User: The target is eukaryotic translation initiation factor 5, possibly a single domain of it: MSVNVNRSVSDQSYHYKMPRLIAKVEGKGNEIKTGIVNMVDIAKALNEPPTYPTKYFGCELGAQNQFDVKNDCYIVNGSHEANKLQDMLDGFIKNFFSLS

The starting antibody Fv, numbered sequentially along its heavy (H:) and light (L:) chains, is: VH: EVKLHQSGAELVNPGASVKISCKAPGYPSPIHLMEWVKQRPGHGLEWIGEIILTSGFANYNEKFKDKATFTADTSSNTAYMQLSSLTSDDSAVYYCAKSEFDYWGQGTTVTVSS VL: DIELTQSPSSMYASLGERVTITCKASQDISGELNWFQQKPGKSPKTLIYHADDLADGVPSRFSGSGSGQDYSLIISSLEFEDMGIYYCLQAKGQPPTFGGGTKLELK

Predicted starting complex, target first:
Amino acid sequence: MSVNVNRSVSDQSYHYKMPRLIAKVEGKGNEIKTGIVNMVDIAKALNEPPTYPTKYFGCELGAQNQFDVKNDCYIVNGSHEANKLQDMLDGFIKNFFSLS
Amino acid sequence: EVKLHQSGAELVNPGASVKISCKAPGYPSPIHLMEWVKQRPGHGLEWIGEIILTSGFANYNEKFKDKATFTADTSSNTAYMQLSSLTSDDSAVYYCAKSEFDYWGQGTTVTVSS
Amino acid sequence: DIELTQSPSSMYASLGERVTITCKASQDISGELNWFQQKPGKSPKTLIYHADDLADGVPSRFSGSGSGQDYSLIISSLEFEDMGIYYCLQAKGQPPTFGGGTKLELK
């Protein structure tokens, strides 16, 4: 399923269909991590490897990443809400298109 | 055929700084991620860090965080790595790489004279 | 950091010989291991992604295998052009780290 995640603050019509980001927080204590369940589909909409948006989140949040590409596992360490991750990605994409 | 083009060889004095460039072929992409790698004989390959060209956000190997500084020029799709306070241990070939090491630059040799 | 130990550090082999190079990780890396070939004076070239996925344009005599901590690069029948240094790289965690390399020389 694909939805247009270009939110109302976009100044530019971007003709991509990016699914809504789905995140799952797992673990306990110091091992809490957030897996982005549909990162492959998100990355496909961006025409990027799925590791790239995951690394973007890690860089922005100051958190380490973990990967298991064959099992579609894309992790940002720590507890992160899907809506926050979505807003970060939308803002980054908006700024990219504003520069073009 | 993605080709990464790096700046030419550098012969420099100890204590100086150098700035290496790496130009990628451009087409629009929200996330341009560039990796930097050091190769010194007898020490193999070492990951220095990575930069997102479109934002300038960088992630450094802790080992190199006081040695290397990444910058980028998004209009030219060019990444830069500055190496500071050079010593003989910094004499090496430095590579940029893209798409998680799918595409490598030709390498830039830095030689720190004694 | 995740350490990768390659074996052997160097070897000689004859044309047509089956060659196996190993890479052992200090912890489970879930198949997040790539193999590279570097010929003298050249940049590294990717051979294998994710333990066993052959890169485009790489001859089918190259293959990779392994899981967990133990990985292998296999050249089924060595050719003259295969001489060089081979490196493994883990991308499971940060920082990504390389093995020490294996120098492959023809007899």
């Amino acid at each position: 399923m694909s939805v247009n995640v270009n939110r109302s603050v976009s100044d530019q019509s971007y003709h991509y269909k990016m699914p809504r980001l789905i995140a799952k927080v797992e673990g306990k204590g110091n091992e809490i991590k957030t897996g982005i369940v549909n990162m492959v589909d998100i990355a496909k909409a961006l025409n990027e490897p799925p590791t790239y948006p995951t690394k973007y989140f890690g860089c922005e949040l100051g958190a380490q990443n973990q990967f298991d590409v064959k099992n579609d596992c894309y992790i940002v360490n720590g507890s992160h809400e899907a809506n926050k991750l979505q807003d970060m990605l939308d803002g980054f994409i908006k700024n990219f298109f504003s520069l073009s | 055929e993605v080709k990464l083009h790096q700046s030419g060889a550098e012969l420099v004095n100890p204590g100086a700084s150098v700035k290496i460039s790496c130009k990628a072929p451009g087409y629009p992409s929200p996330i341009h991620l560039m990796e930097w790698v050091k190769q010194r004989p007898g020490h193999g390959l070492e990951w220095i860090g990575e930069i997102i060209l479109t934002s300038g956000f960088a992630n450094y190997n802790e080992k190199f965080k006081d040695k290397a500084t990444f910058t980028a020029d998004t209009s030219s799709n060019t990444a830069y790595m500055q190496l500071s306070s050079l010593t003989s241990d910094d004499s090496a070939v430095y590579y940029c790489a893209k798409s998680e090491f799918d595409y490598w630059g030709q390498g830039t040799t830095v030689t720190v004279s004694s | 950091d995740i350490e990768l130990t390659q074996s052997p550090s160097s070897m000689y082999a004859s044309l047509g010989e089956r060659v196996t190079i190993t890479c052992k990780a200090s912890q489970d890396i879930s198949g997040e291991l790539n193999w590279f070939q570097q010929k003298p004076g050249k940049s590294p070239k990717t051979l294998i992604y994710h333990a066993d996925d052959l890169a485009d344009g790489v001859p089918s005599r190259f293959s990779g295998s392994g899981s967990g901590q133990d990985y292998s690069l296999i050249i089924s029948s060595l050719e003259f052009e295969d001489m060089g240094i081979y490196y493994c790289l883990q991308a499971k965690g940060q920082p990504p780290t390389f093995g020490g390399g294996t120098k492959l020389e023809l007899k």

Expert: All structures and outcomes here are computed predictions, and none has been confirmed by experiment.

User: Round 1 is H:Ile31Leu + L:Ala91Gly + L:Gln94Asn. What happens?

Expert: H:Ile31, in CDR-H1, packs against target Glu48, Tyr52, Pro53 and Phe92, with a backbone hydrogen bond to Glu48. Both CDR-L3 residues only graze the target. The set is predicted to impair binding, so the starting design remains the baseline. No reliable pose emerges, leaving the cause unclear.

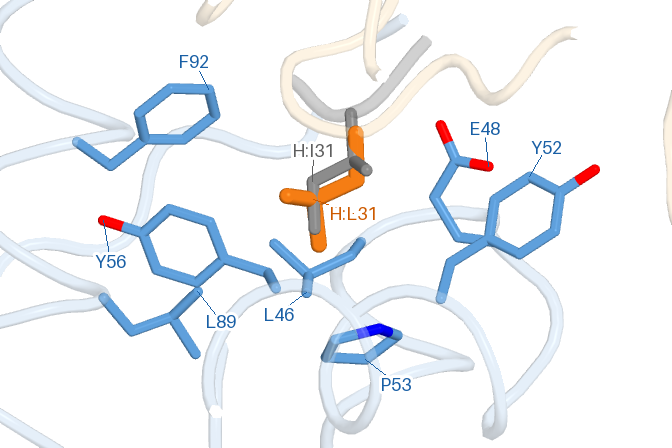
H:Ile31Leu near target Glu48, Tyr52 and Phe92, with the old side chain gray, the new one orange and target residues blue. These views use one predicted model apiece and draw its polar contacts as dashes; the text follows the consensus of the predictions, so the two can differ.

User: What about H:Ile31Ala + H:Leu33Pro + H:Asn59Gly + H:Glu100Asp?

Expert: Alongside H:Ile31, H:Leu33 rests on target Tyr52 and Lys55, H:Asn59 skims Cys59, and H:Glu100 hydrogen-bonds to Thr51. This variant is less likely to bind, by the model, and is dropped. Its placement is uncertain, though alanine may leave too little side chain for the target's aromatic patch.

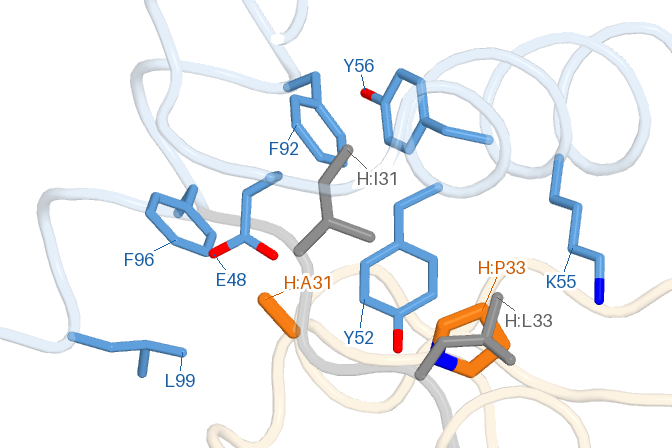
H:Ile31Ala and H:Leu33Pro beside target Tyr52, Lys55 and Phe92.

User: And H:Leu33Gln + H:Ile52Leu + H:Thr54Leu + H:Glu100Pro?

Expert: Besides positions H:33 and H:100, this changes CDR-H2, where H:Ile52 contacts target Tyr56 and H:Thr54 contacts Phe96. It is expected to reduce affinity, and the baseline stays. There is no dependable pose, but proline cannot make the side-chain hydrogen bond to target Thr51.

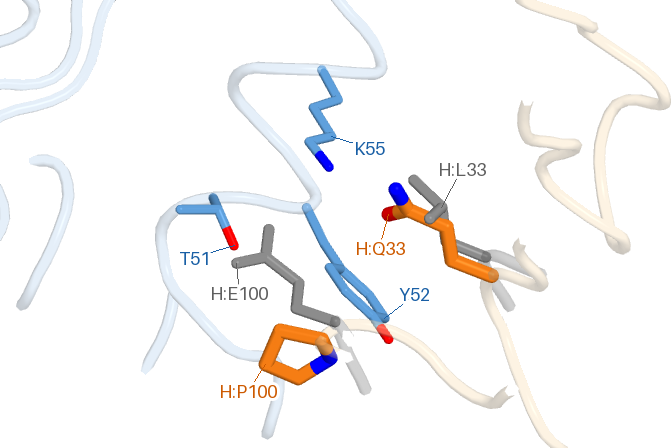
H:Glu100Pro and H:Leu33Gln laid onto the baseline pose, with target Thr51, Tyr52 and Lys55.

User: Round 4 is H:Glu50Lys + H:Lys98Arg.

Expert: H:Glu50 forms a salt bridge with target Lys55, while H:Lys98 hardly reaches Tyr52. The pair is predicted to be damaging and is discarded. The model settles on no pose; plausibly, reversing the charge turns attraction to target Lys55 into repulsion.

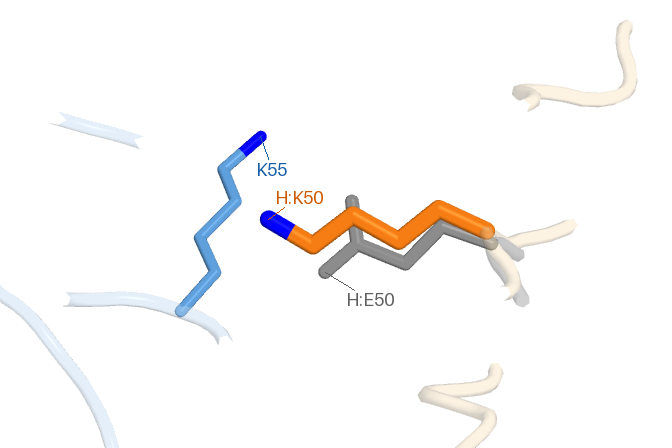
H:Glu50Lys laid onto the baseline pose, with target Lys55.

User: How does H:Pro28Thr + L:Lys92Phe fare?

Expert: H:Pro28 just brushes target Phe96, and L:Lys92, in CDR-L3, hydrogen-bonds to the backbone of Phe67. This pair is predicted to improve binding and becomes the baseline. L:Phe92 keeps the backbone pairing and packs against target Gln66, while H:Thr28 stays peripheral. Elsewhere, H:Ser99 gains a hydrogen bond to target Lys55. Extra packing along the target strand may help, though neither substitution is tested alone.

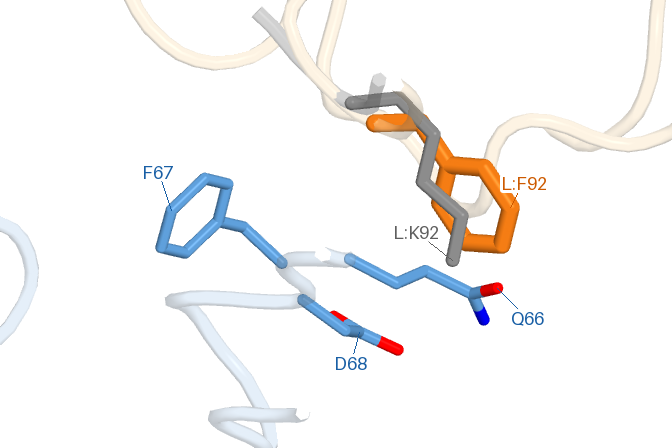
L:Lys92Phe beside target Gln66, Phe67 and Asp68.

User: What comes of H:Leu33Tyr + H:Ser99Ala + L:Asp52Asn?

Expert: H:Leu33 lies on target Tyr52 and Lys55, H:Ser99 contacts the same residues, and L:Asp52 forms a salt bridge with Lys70. The variant is predicted to bind more weakly and is set aside. H:Tyr33 adds a hydrogen bond to the backbone of target Tyr56, but H:Ala99 loses the bond to Lys55, and L:Asn52 offers Lys70 only a neutral hydrogen bond. Weaker pairing with these lysines may outweigh the gain.

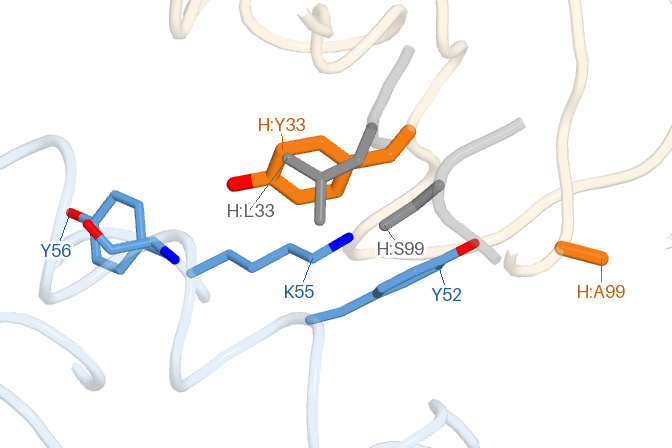
H:Leu33Tyr and H:Ser99Ala with target Tyr52, Lys55 and Tyr56.

User: Round 7 is H:Ile31Phe + H:Thr54Gly.

Expert: H:Ile31 still sits between target Glu48, Tyr52, Pro53 and Phe92, and H:Thr54 leans on Phe96. The change is expected to reduce affinity and is not kept. H:Phe31 reaches further, to target Leu46, Tyr56, Leu89 and Ile93, but the backbone bond to Glu48 disappears and H:Gly54 scarcely meets Phe96. These contacts do not clearly explain the result.

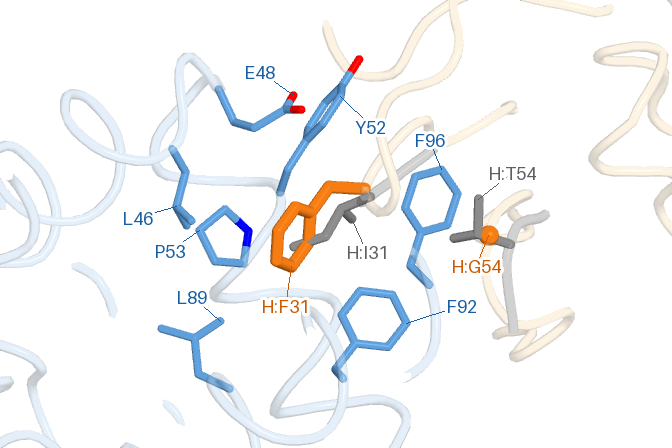
H:Ile31Phe and H:Thr54Gly among target Leu46, Tyr52, Phe92 and Phe96.

User: And H:Ile31Phe + H:Thr54Gly + L:Ala91Gly?

Expert: The extra site, L:Ala91, only grazes target Phe67. This too is predicted to impair binding relative to the baseline, which stands. The heavy-chain substitutions make the same contacts as before, and L:Gly91 adds none. H:Ser99 loses its hold on target Tyr52 and Lys55, which may contribute.

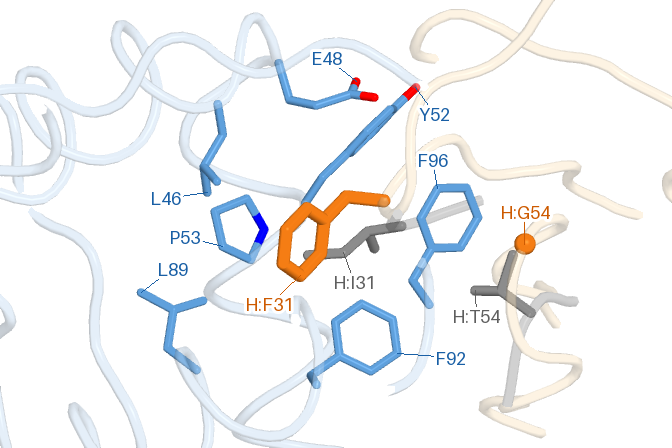
H:Ile31Phe and H:Thr54Gly with target Glu48, Pro53, Leu89 and Phe96.

User: What does H:Ile31Trp + L:Ser30Arg do?

Expert: H:Ile31 occupies the patch around target Tyr52 and Phe92, and L:Ser30, in CDR-L1, touches Asp68. The pair is predicted to be severely damaging and is rejected. No trustworthy pose forms. Tryptophan may be too bulky here, although the arginine could also be responsible.

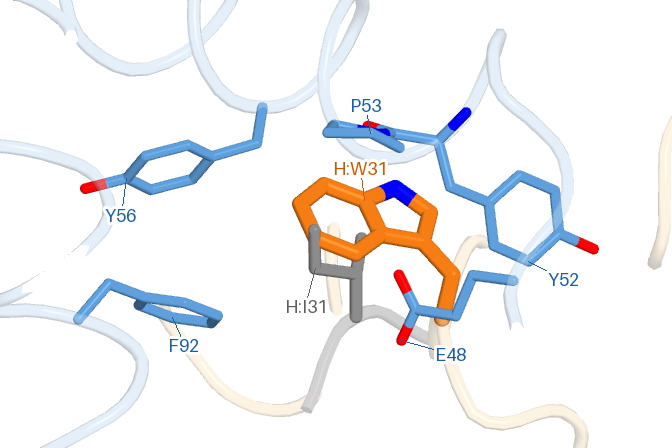
H:Ile31Trp laid onto the baseline pose, with target Tyr52, Pro53 and Phe92.

User: Round 10 is H:Ile31Phe + H:Leu33Pro + H:Glu100Asp.

Expert: The old residues contact the target's aromatic patch, Tyr52 and Lys55, and Thr51, respectively. This variant is predicted to bind far more tightly and becomes the baseline. H:Phe31 spreads across target Leu46, Glu48, Tyr52, Pro53, Tyr56, Phe92 and Phe97. H:Pro33 keeps contact with Tyr52, H:Asp100 lies loosely near Thr51, and H:Tyr27 gains a hydrogen bond to Tyr52. Each substitution has appeared in a losing set, so context seems to matter: proline may shape CDR-H1 to seat the phenyl ring.

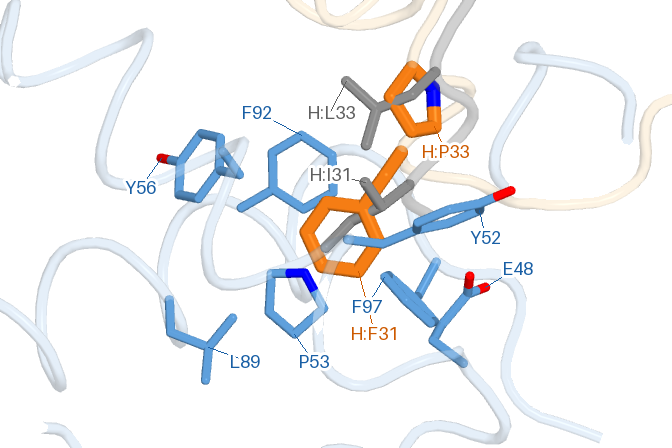
H:Ile31Phe and H:Leu33Pro with target Tyr52, Tyr56, Phe92 and Phe97.

User: How about H:Phe31His + H:Asn59Leu + H:Ser99Val + L:Ala91Asp?

Expert: H:Phe31 fills the aromatic patch, H:Asn59 hydrogen-bonds to the backbone of target Ala63, H:Ser99 bonds to Lys55, and L:Ala91 skims Phe67. The set is much less likely to bind, by the model, and is dropped. It yields no convincing pose. Putting a polar ring in a greasy site while removing hydrogen-bonding side chains could explain that.

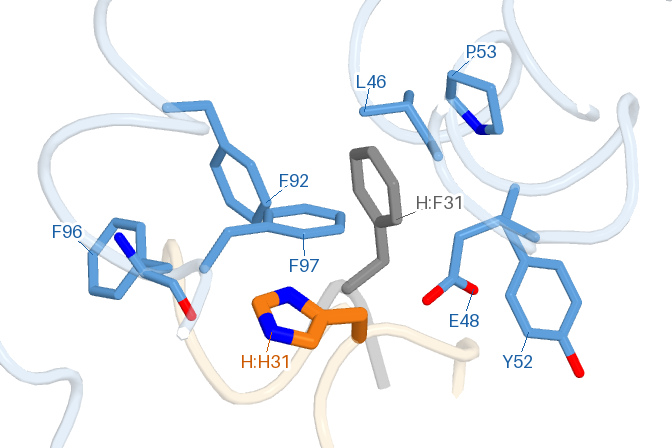
H:Phe31His laid onto the baseline pose, with target Leu46, Tyr52 and Phe92.

User: Round 12 is H:His32Glu + H:Thr54Gly + H:Phe57Gly + L:Pro96Phe.

Expert: H:His32 and L:Pro96 have no steady target contact. H:Thr54 touches target Phe96, and H:Phe57 covers Tyr56, Cys59 and Glu60. The combination is expected to enhance affinity and is the new baseline. H:Glu32 hydrogen-bonds to target Tyr52, and L:Phe96 packs against Lys55 and Phe67. The glycines make little contact, but H:Ser55 now reaches target Tyr56 and bonds to Glu60. Recruiting idle positions and trimming CDR-H2 may both help.

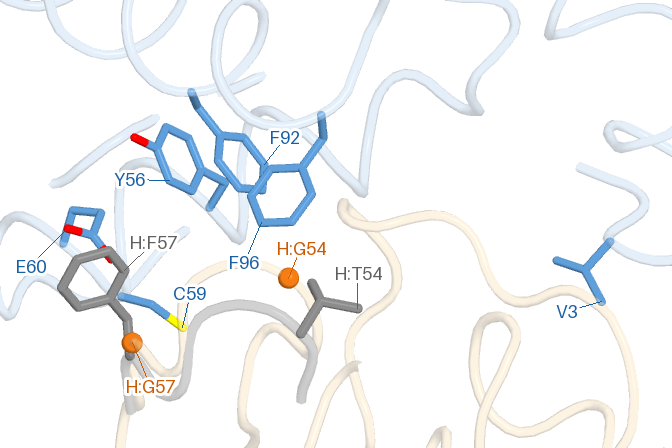
H:Phe57Gly and H:Thr54Gly near target Tyr56, Cys59, Glu60 and Phe96.

User: What happens with H:Ala58Phe + H:Asp100Ile?

Expert: H:Ala58 hardly meets target Cys59, while H:Asp100 now hydrogen-bonds to Thr51 and forms a salt bridge with Lys55. The pair is predicted to impair binding sharply, so the baseline holds. H:Phe58 gains nothing, and H:Ile100 merely packs against target Thr51. Losing the acid's polar contacts is the likely cost.

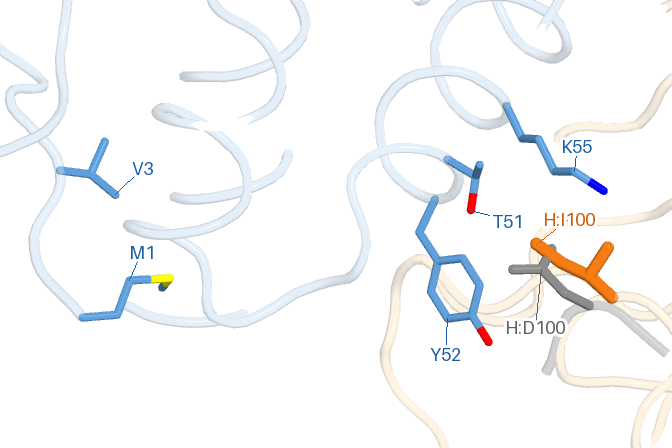
H:Asp100Ile beside target Thr51, Tyr52 and Lys55.

User: And H:Ser55Tyr + H:Asn59Arg + H:Tyr103Lys + L:Tyr49Ser?

Expert: H:Ser55 contacts target Tyr56, Glu60 and Phe92, and H:Asn59 hydrogen-bonds to Ala63 and Gln64. Neither tyrosine steadily touches the target. This variant is predicted to bind much more weakly and is discarded. H:Tyr55 adds contact with target Cys59, and H:Arg59 trades the Gln64 bond for one to Gly58, but H:Ile52 loses Lys55 and Cys59. Bulkier residues may crowd CDR-H2, or the tyrosines may support the antibody's own structure.

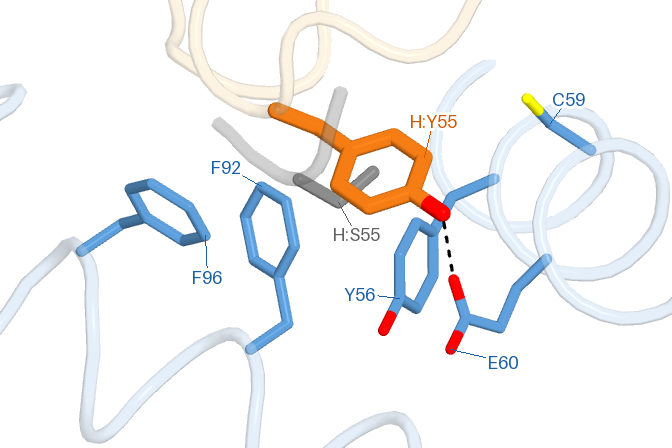
H:Ser55Tyr with target Tyr56, Cys59, Glu60 and Phe92.

User: Round 15 is H:Tyr27Arg + H:Ser29Val + H:Pro33Phe + L:Phe92Leu.

Expert: H:Tyr27 now lacks a steady contact, H:Ser29 hydrogen-bonds to target Glu48, H:Pro33 rests on Tyr52 and Lys55, and L:Phe92 pairs with the backbone of Phe67. The set is predicted to be damaging and is not adopted. L:Leu92 keeps that pairing and H:Phe33 extends to target Tyr56 and Cys59, but H:Val29 loses Glu48 and H:Glu32 loses Tyr52. The added packing apparently cannot replace those hydrogen bonds.

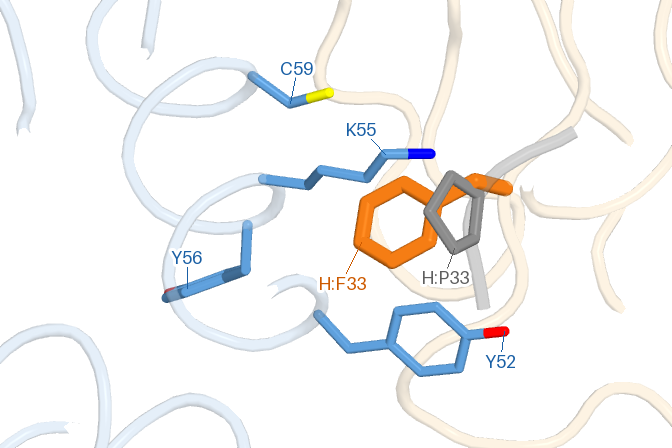
H:Pro33Phe with target Tyr52, Lys55, Tyr56 and Cys59.

User: What about H:Ile52Leu + H:Ser99Thr + L:Ser30Glu + L:Phe96Lys?

Expert: H:Ile52 packs against target Lys55, Tyr56 and Cys59, and H:Ser99 brushes Tyr52. L:Ser30 hydrogen-bonds to target Asp68, and L:Phe96 lies on Lys55 and Phe67. This is expected to reduce affinity greatly, and the baseline stays. No credible pose results, but charge repulsion is plausible, since L:Glu30 would face target Asp68 and L:Lys96 would face target Lys55.

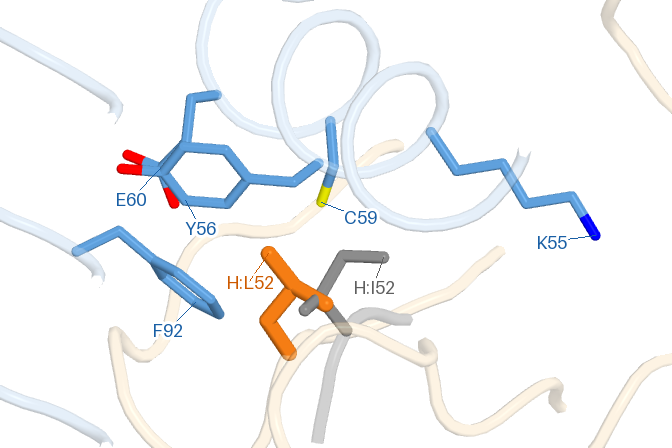
H:Ile52Leu near target Lys55, Tyr56 and Cys59.

User: Which design comes out best, and what does this target want?

Expert: The best carries the substitutions from rounds 5, 10 and 12, and is predicted to bind far more tightly than the start: VH: EVKLHQSGAELVNPGASVKISCKAPGYTSPFEPMEWVKQRPGHGLEWIGEIILGSGGANYNEKFKDKATFTADTSSNTAYMQLSSLTSDDSAVYYCAKSDFDYWGQGTTVTVSS VL: DIELTQSPSSMYASLGERVTITCKASQDISGELNWFQQKPGKSPKTLIYHADDLADGVPSRFSGSGSGQDYSLIISSLEFEDMGIYYCLQAFGQPFTFGGGTKLELK

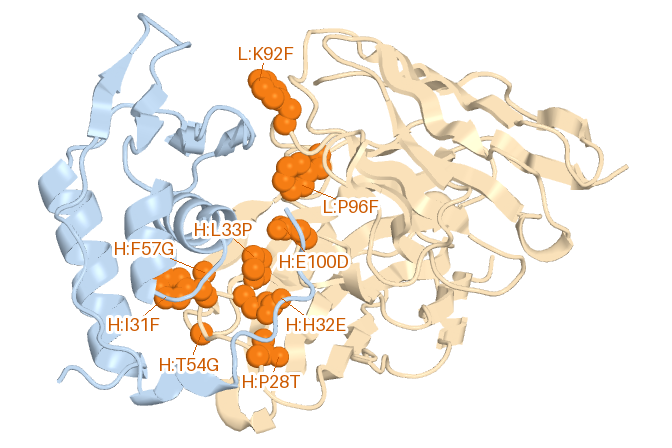
The final complex, with the target pale blue, the binder pale orange and side chains that differ from the start as orange spheres.

The predictions favor phenylalanine at H:31, against target Leu46, Tyr52, Pro53, Tyr56 and Phe92, when accompanied by H:Pro33 and H:Asp100. They favor acids at H:35, H:50 and H:100 around target Lys55, with L:Phe96 packing between that lysine and Phe67. Polar side chains suit the rim: H:Ser29 for target Glu48, H:Glu32 for Tyr52, H:Ser55 for Glu60, H:Asn59 for Gln64 and L:Ser30 for Asp68. CDR-H2 does well with H:Ile52 and small residues at H:54 and H:57, while L:Phe92 and L:Gln94 pair with the backbone of the target strand.

The predictions argue against positive charge near target Lys55, further acid near Asp68, tryptophan or histidine at H:31, and trading hydrogen bonds for bulk. Because substitutions always come in groups, these preferences for individual positions remain inferences.